# Editing a nanobody against a tick prefoldin subunit

The target is probable prefoldin subunit 6 from Ixodidae.

Target sequence: MEALRKTLMQEVEKYKALQKDFQKAYSLRHKLDTQLNENTVVKEELDLLGPDAGVYKLIGPVLVKQDHEEARENVDKRLEYISTELKRHDSLLGELEKKQDAQRDIIRKLEQQIQQSKTK

Starting nanobody, numbered sequentially along the chain: QVQLVESGGGPVEAGGSLRLSCAASGRTDSILAMAWFRQAPGKEREFLSVLFGIGYLVSIADSVKGRFTMSRDPAKITVYLQMNGLKPEDTAVYYCAADENYKGRRYNHPSAYDDWGQGTQVTVSS

Predicted structure:
Amino acid sequence: MEALRKTLMQEVEKYKALQKDFQKAYSLRHKLDTQLNENTVVKEELDLLGPDAGVYKLIGPVLVKQDHEEARENVDKRLEYISTELKRHDSLLGELEKKQDAQRDIIRKLEQQIQQSKTK
Amino acid sequence: QVQLVESGGGPVEAGGSLRLSCAASGRTDSILAMAWFRQAPGKEREFLSVLFGIGYLVSIADSVKGRFTMSRDPAKITVYLQMNGLKPEDTAVYYCAADENYKGRRYNHPSAYDDWGQGTQVTVSS
Repeated sequence: MEALRKTLMQEVEKYKALQKDFQKAYSLRHKLDTQLNENTVVKEELDLLGPDAGVYKLIGPVLVKQDHEEARENVDKRLEYISTELKRHDSLLGELEKKQDAQRDIIRKLEQQIQQSKTK
Repeated sequence: QVQLVESGGGPVEAGGSLRLSCAASGRTDSILAMAWFRQAPGKEREFLSVLFGIGYLVSIADSVKGRFTMSRDPAKITVYLQMNGLKPEDTAVYYCAADENYKGRRYNHPSAYDDWGQGTQVTVSS
């Protein structure tokens, strides 16, 4: 009885840690998705510009003229990074979901064992 | 929803300067781009410039190139239009617009934007 209850407490703490990790990864994924949208709209507009249109980047209070190709490369690199990070976080969320399910089953079995030891 | 309020318009002599402000409120974290347009009496709305949330600015209005510039506050919820060397031809109602949801439309077209301010009048006397 004492050993089963101690084990149950340890497995519940593992489950809580997995939930915390999942919520953290989910929040970071949401931020990355927002960043994806922000960079995507700039990429689409840059691709439609004529050669004579002005492109500037606001650095502090100063507008700095940008070369069109350099601006596209910069946004493309950001999009590639964000897409890679989204894939990593999607994989992590899937992994954490599987671990949570497995941990829930472990806890359920321990609870059944404790209940059965009270009967009789 | 985002609400936009323009200010800073008024009468000014030719050659003078004005700084317009557009304050955004509401769900401002959804804003992808903010733009300035103007509309002179009897004319269509003219695109002036767009500033994207990640700090890129696209200016395609040749009539104001080198005279007008956009900027924003550090919180990215107020944009400014600095207007120098004003001409009588700049007389118009100036509008601020914001895009919250990409629609696949060109940002130099009014249909790209979800939210519009009421406008601020700029009158340039000769």

All structures and binding effects here come from computation, not measurement.

## The three binding loops

What does L32->N + I54->P + Y102->L, one edit in each CDR, do to the starting design? Computed binding goes down sharply. The binder's L32, I54 and Y102 originally rest against a target helix, together covering N37, E38, N39, V41, V42 and E44. The variant has no reliable pose, so neither lost hydrophobic surface nor proline's backbone constraint can be singled out. The starting design remains the incumbent, the best so far.

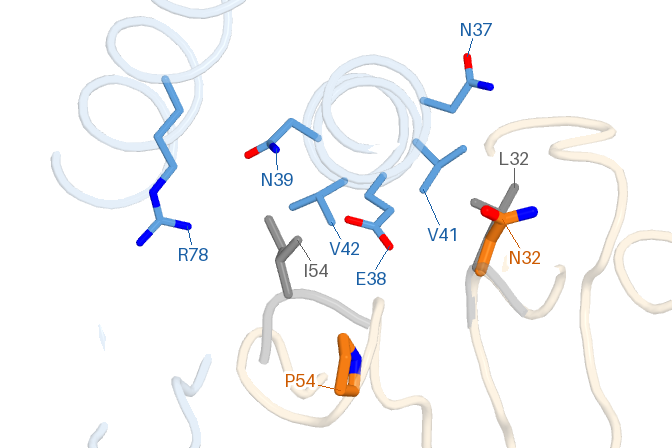
I54->P and L32->N, laid onto the earlier pose near target N37, E38, N39, V41 and V42, with old side chains gray, new ones orange and target residues blue. The close-ups each come from a single predicted structure, whose polar contacts are dashed; the text goes by what most predictions agree on, which may be fewer bonds.

How does I54->N + L57->V + Y107->H fare? The modelled interface improves, and this becomes the incumbent. In CDR2, N54 trades isoleucine's broader packing for a hydrogen bond to target N39. V57 keeps the backbone bond to target Y56 and the contact with target L63, but no longer packs against Y56. In CDR3, H107 gives up target V41 and adds a second hydrogen bond to E45. The polar pairings plausibly help, though the three edits share the credit.

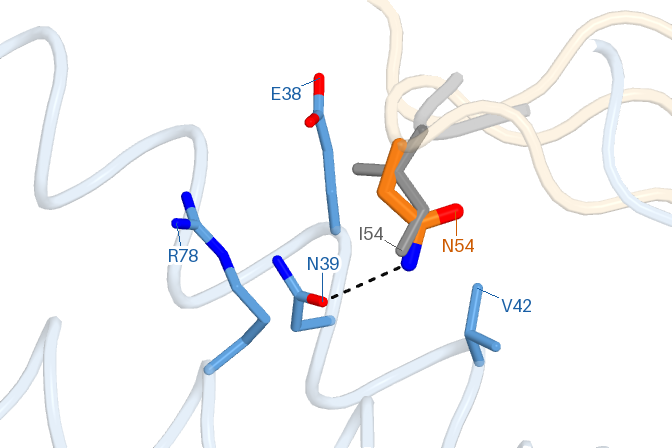
I54->N beside target E38, N39, V42 and R78.

What follows from G53->E + Y56->S + R106->S? This step is predicted to be severely damaging. The binder's Y56 lies against target V42, V55, K57, A71 and V75, a largely hydrophobic patch that serine cannot cover. Binder S106 keeps a hydrogen bond to target E45 but loses arginine's salt bridge and its contact with L48, while binder E53 finds no lasting partner. Either truncation could be costly.

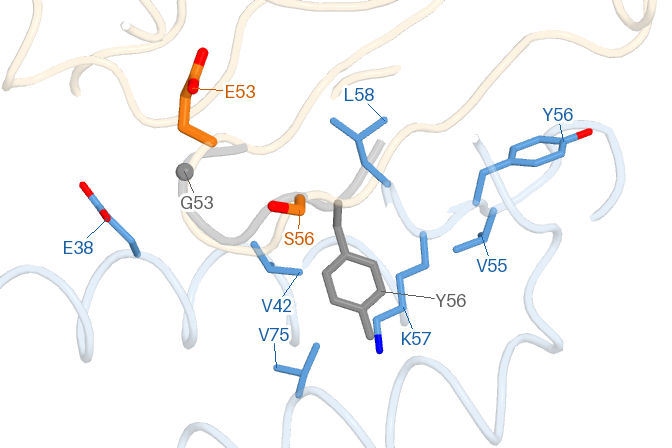
Y56->S and G53->E near target E38, V42, V55, K57 and V75.

## CDR2 and the target helix

Where does N54->Y lead? It is expected to hurt badly. The binder's asparagine hydrogen-bonds to target N39, and with tyrosine no dependable pose emerges. The ring may be too large for this spot.

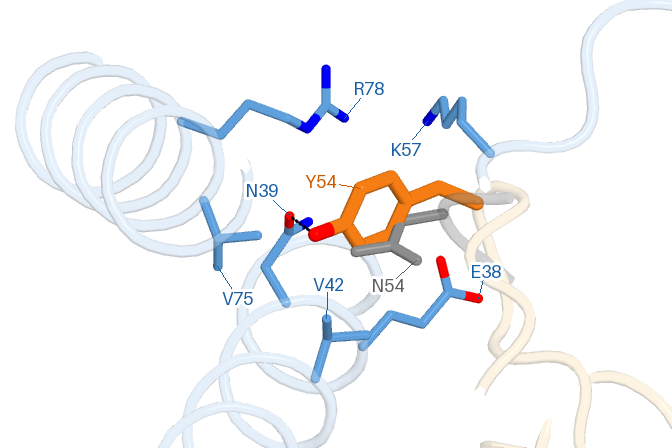
N54->Y among target E38, N39, V42 and V75.

What about L51->T + F52->M + Y56->H, all in CDR2? The modelled interface deteriorates greatly. In the incumbent, binder L51 touches target L58, F52 covers target V41 and V42, and binder Y56 fills its broad patch. The variant cannot be placed with confidence. Reduced hydrophobic packing is a reasonable guess, but the blame cannot be divided.

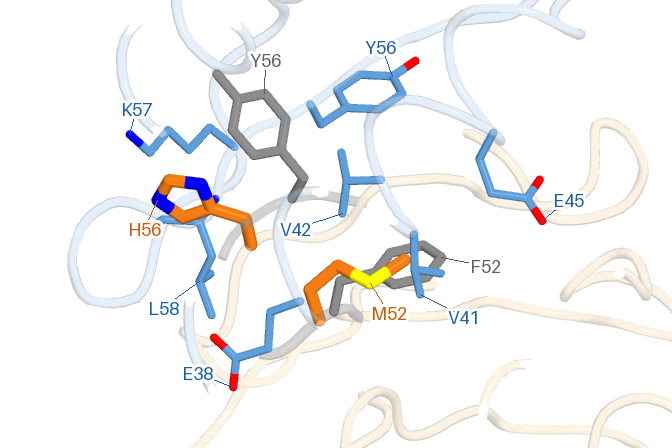
Y56->H and F52->M, laid onto the earlier pose near target V41, V42, K57 and L58.

How does N54->G compare with the incumbent? Computed binding goes down. The hydrogen bond to target N39 disappears, and glycine only grazes target E38 and K57. Binder L51 and V58 also lose contacts, with target L58 and L46 respectively. As a lone edit, this suggests that the asparagine side chain contributes something of its own.

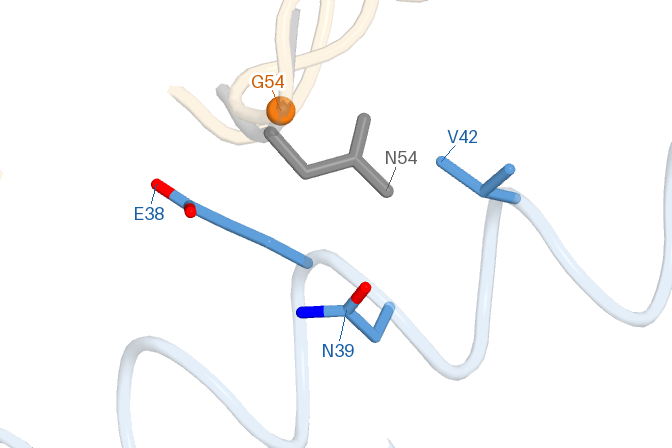
N54->G beside target E38, N39 and V42.

What happens with F52->I? The edit is predicted to be highly damaging, and no trustworthy pose remains. The binder's phenylalanine lies over target V41 and V42. Isoleucine is also hydrophobic, so the ring's reach and flat shape probably matter.

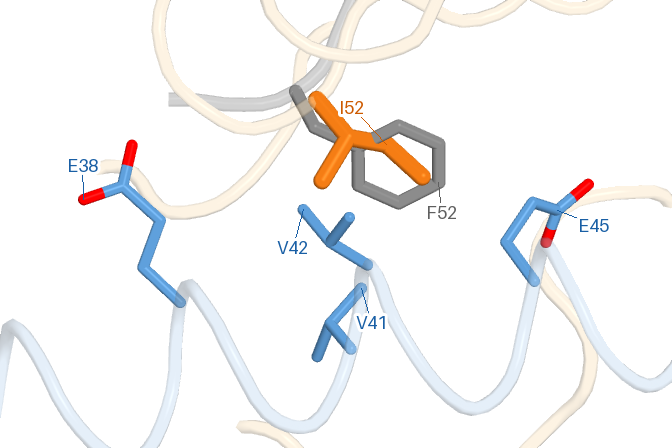
F52->I facing target E38, V41, V42 and E45.

## The target strand and the flanking loops

What is the effect of D29->H + V57->W + H107->L? Computed binding falls steeply. Binder W57 loses valine's backbone bond to target Y56 and moves onto target V55, K57, Q66, A71 and V75, much of the patch that binder Y56 occupies in the incumbent. The binder shifts, perhaps to accommodate the large ring. Its position 29, in CDR1, also loses a hydrogen bond to target H30, and L107 loses both of histidine's bonds to target E45.

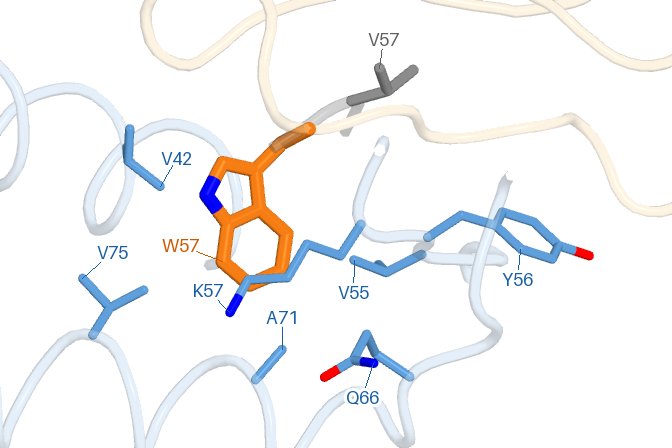
V57->W near target V55, Y56, K57, Q66, A71 and V75.

And N54->R? The modelled interface deteriorates drastically, leaving no credible pose. Target E38 is close enough to suggest a salt bridge, but the edit removes the binder's partner for target N39. Together with the tyrosine result, this hints that large side chains fit poorly here.

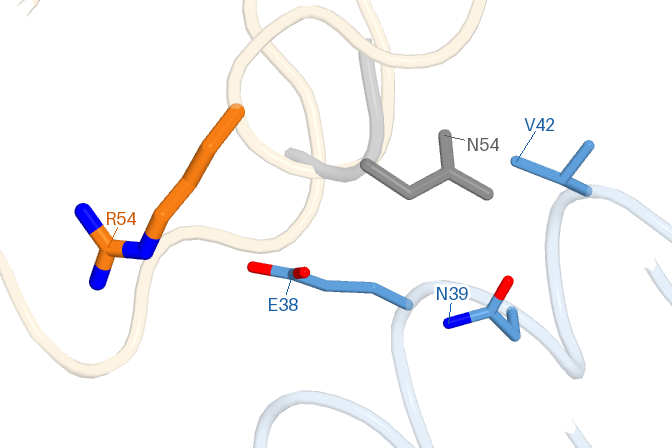
N54->R, laid onto the earlier pose beside target E38, N39 and V42.

How does the design respond to V57->L + Y102->F + N108->Q? This step is expected to hurt. Binder L57 regains packing against target Y56, but F102, lacking a hydroxyl, loses the hydrogen bond to target E44. Binder Q108 only brushes target E45. The binder's V58 also comes away from target E45 and L46, and its I60 from target Y56. These losses may outweigh the gains, which include a backbone bond from binder S59 to target G54.

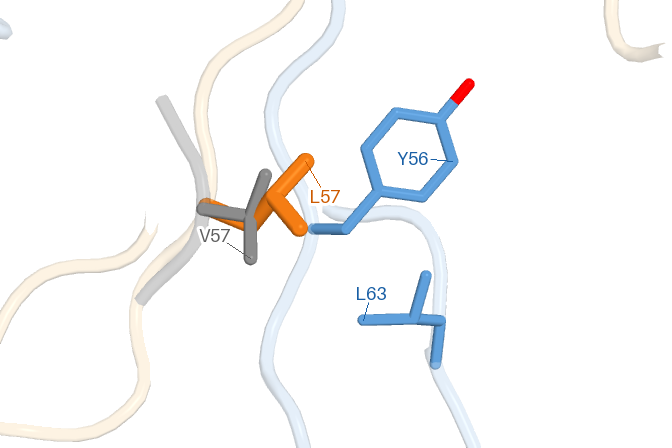
V57->L beside target Y56 and L63.

What comes of F52->Y + G53->D + R106->Y? Computed binding drops heavily, and the variant has no convincing pose. The edits add a hydroxyl to the binder's ring over target V41 and V42, put an acid near target E38, and remove the salt bridge to target E45. Any of these could be responsible.

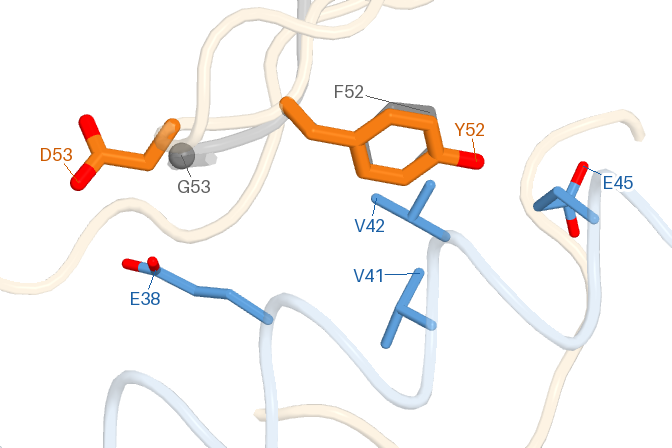
F52->Y and G53->D near target E38, V41, V42 and E45.

## Positions 53 and 59 of CDR2

What does G53->K change? It is predicted to be tolerated, with binding about level. Glycine scarcely reaches target E38, whereas lysine packs against it and forms a salt bridge. However, binder L32 loses its packing on target N37, binder N54 loses its packing on target N39, and binder D62 ends up near the like-charged target D52. Gains and losses seem to cancel, and the incumbent keeps its glycine.

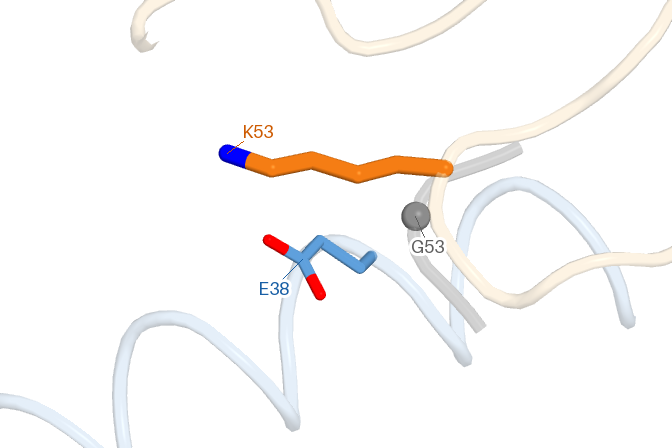
G53->K beside target E38.

What does S59->D bring? The edit is predicted to be advantageous and is carried into the new incumbent. Serine has no persistent target contact, while D59 makes a backbone hydrogen bond to G54 in a target loop. Binder L32 gains target V41 and binder R106 gains target L49, though binder Y102 loses its hydrogen bond to target E44. The contacts explain the result only partly: the aspartate sits near the negative charge of target E45, and earlier variants form the same backbone bond with serine.

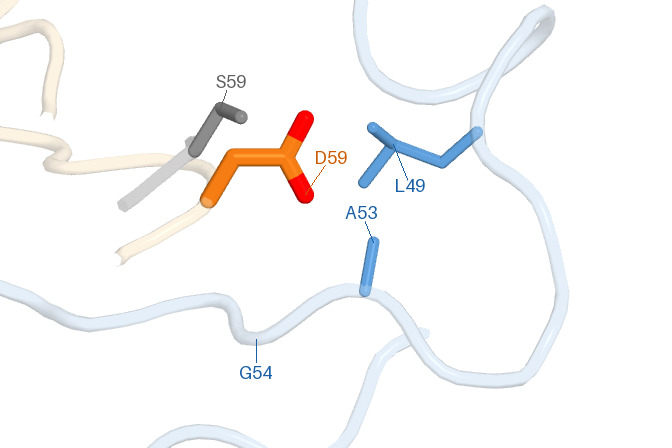
S59->D near target L49, A53 and G54.

How does G53->V + G55->A + D59->L turn out? The modelled interface deteriorates severely. Binder A55 loses glycine's backbone bond to target L58, and binder L59 exchanges the bond to target G54 for packing on L49 and V55. Binder V53 makes no stable contact. The pose moves, with binder Y56 now bonding to target L58 and binder N54 losing its bond to target N39. Replacing two glycines may restrict the loop's shape, though this step cannot prove it.

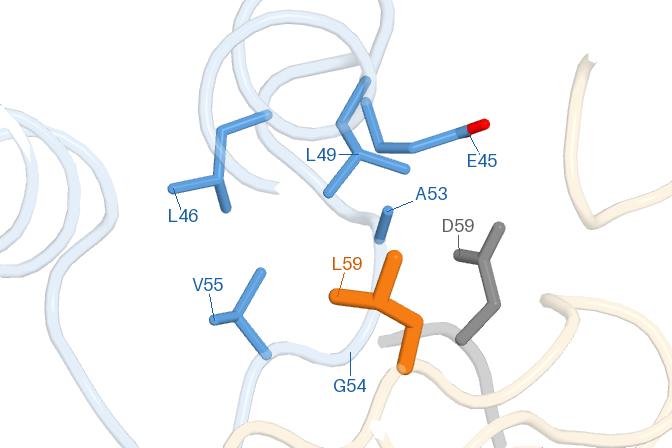
D59->L near target E45, L49, G54 and V55.

What is the result of G53->I + N54->S + D59->W? It is expected to hurt a great deal. Binder S54 hydrogen-bonds to target E38 instead of N39, I53 hardly touches that glutamate, and W59 leans on target L49 without the backbone bond to target G54. Binder V58 now bonds to target Y56, suggesting that the strand pairing has slipped as the pose shifts. No edit is isolated.

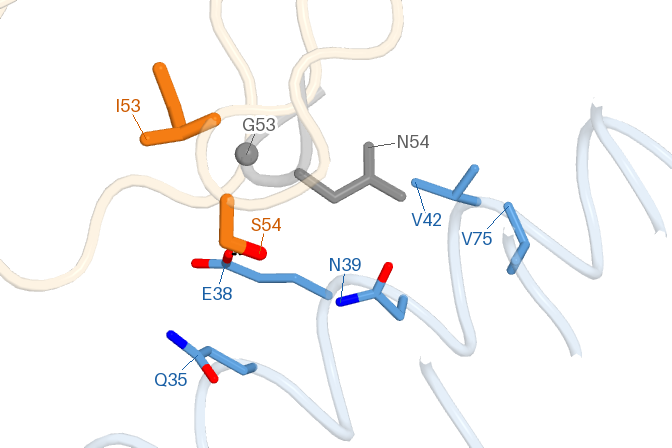
N54->S and G53->I near target Q35, E38, N39 and V42.

## CDR1 and the neighboring loops

How does L32->R, in CDR1, play out? Computed binding goes down. The binder's leucine nestles against target N37, E38 and V41, whereas arginine packs against T34 and forms no salt bridge with E38. Binder G53 and N54 gain backbone bonds to target E38, but N54 loses its packing on target N39 and V42. A compact hydrophobic side chain appears to suit this helix surface better.

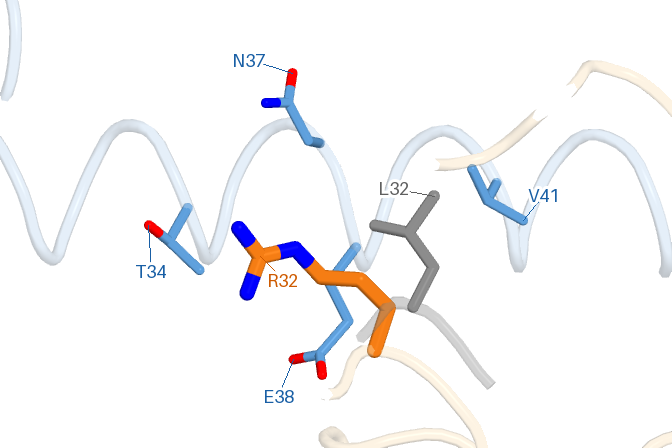
L32->R beside target T34, N37, E38 and V41.

What does G53->W + Y56->S + R105->K do? The step is predicted to be very damaging, with no reliable pose. Binder G53 and R105 have only glancing contacts in the incumbent, with target E38 and with target E45 and L48 respectively. Losing the well-packed binder Y56 is therefore the likeliest cause, although tryptophan's bulk could contribute.

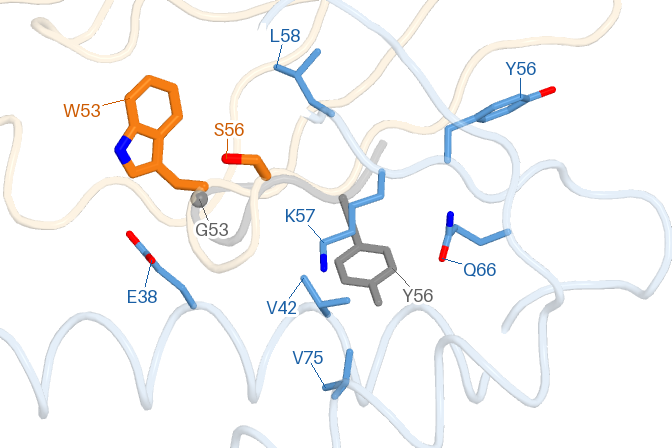
Y56->S and G53->W, laid onto the earlier pose near target E38, V42, K57 and V75.

## The design and its interface

The best design overall carries I54->N + L57->V + S59->D + Y107->H. Its predicted binding is far better than the start's, and its modelled interface is moderately confident.

Final sequence: QVQLVESGGGPVEAGGSLRLSCAASGRTDSILAMAWFRQAPGKEREFLSVLFGNGYVVDIADSVKGRFTMSRDPAKITVYLQMNGLKPEDTAVYYCAADENYKGRRHNHPSAYDDWGQGTQVTVSS

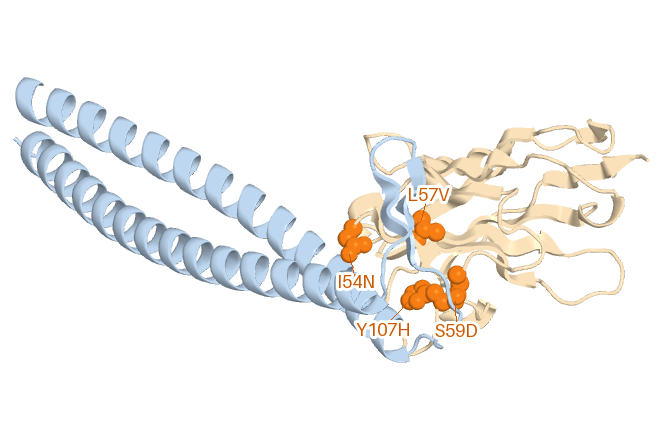
The whole final complex, with the target pale blue, the binder pale orange and side chains that differ from the start shown as orange spheres.

The predictions favor a binder whose CDR2 pairs with the target's backbone while covering the neighboring helix. Binder G55, V57 and D59 make backbone bonds to target L58, Y56 and G54 respectively. The favored packing comes from phenylalanine at binder position 52, over target V41 and V42, and leucine at 32, against target N37, E38 and V41. Tyrosine at binder position 56 also looks important, though it is only ever replaced alongside other edits.

Among polar contacts, the models favor asparagine at binder position 54, bonded to target N39. The best design also meets target E45 with a salt bridge from R106 and hydrogen bonds from H107, neither tested alone.

The predictions argue against tyrosine, arginine or glycine at binder position 54, isoleucine at 52, arginine at 32, and combinations that displace CDR2 along the target strand. Lysine at 53 is tolerated, but its extra salt bridge brings no computed gain.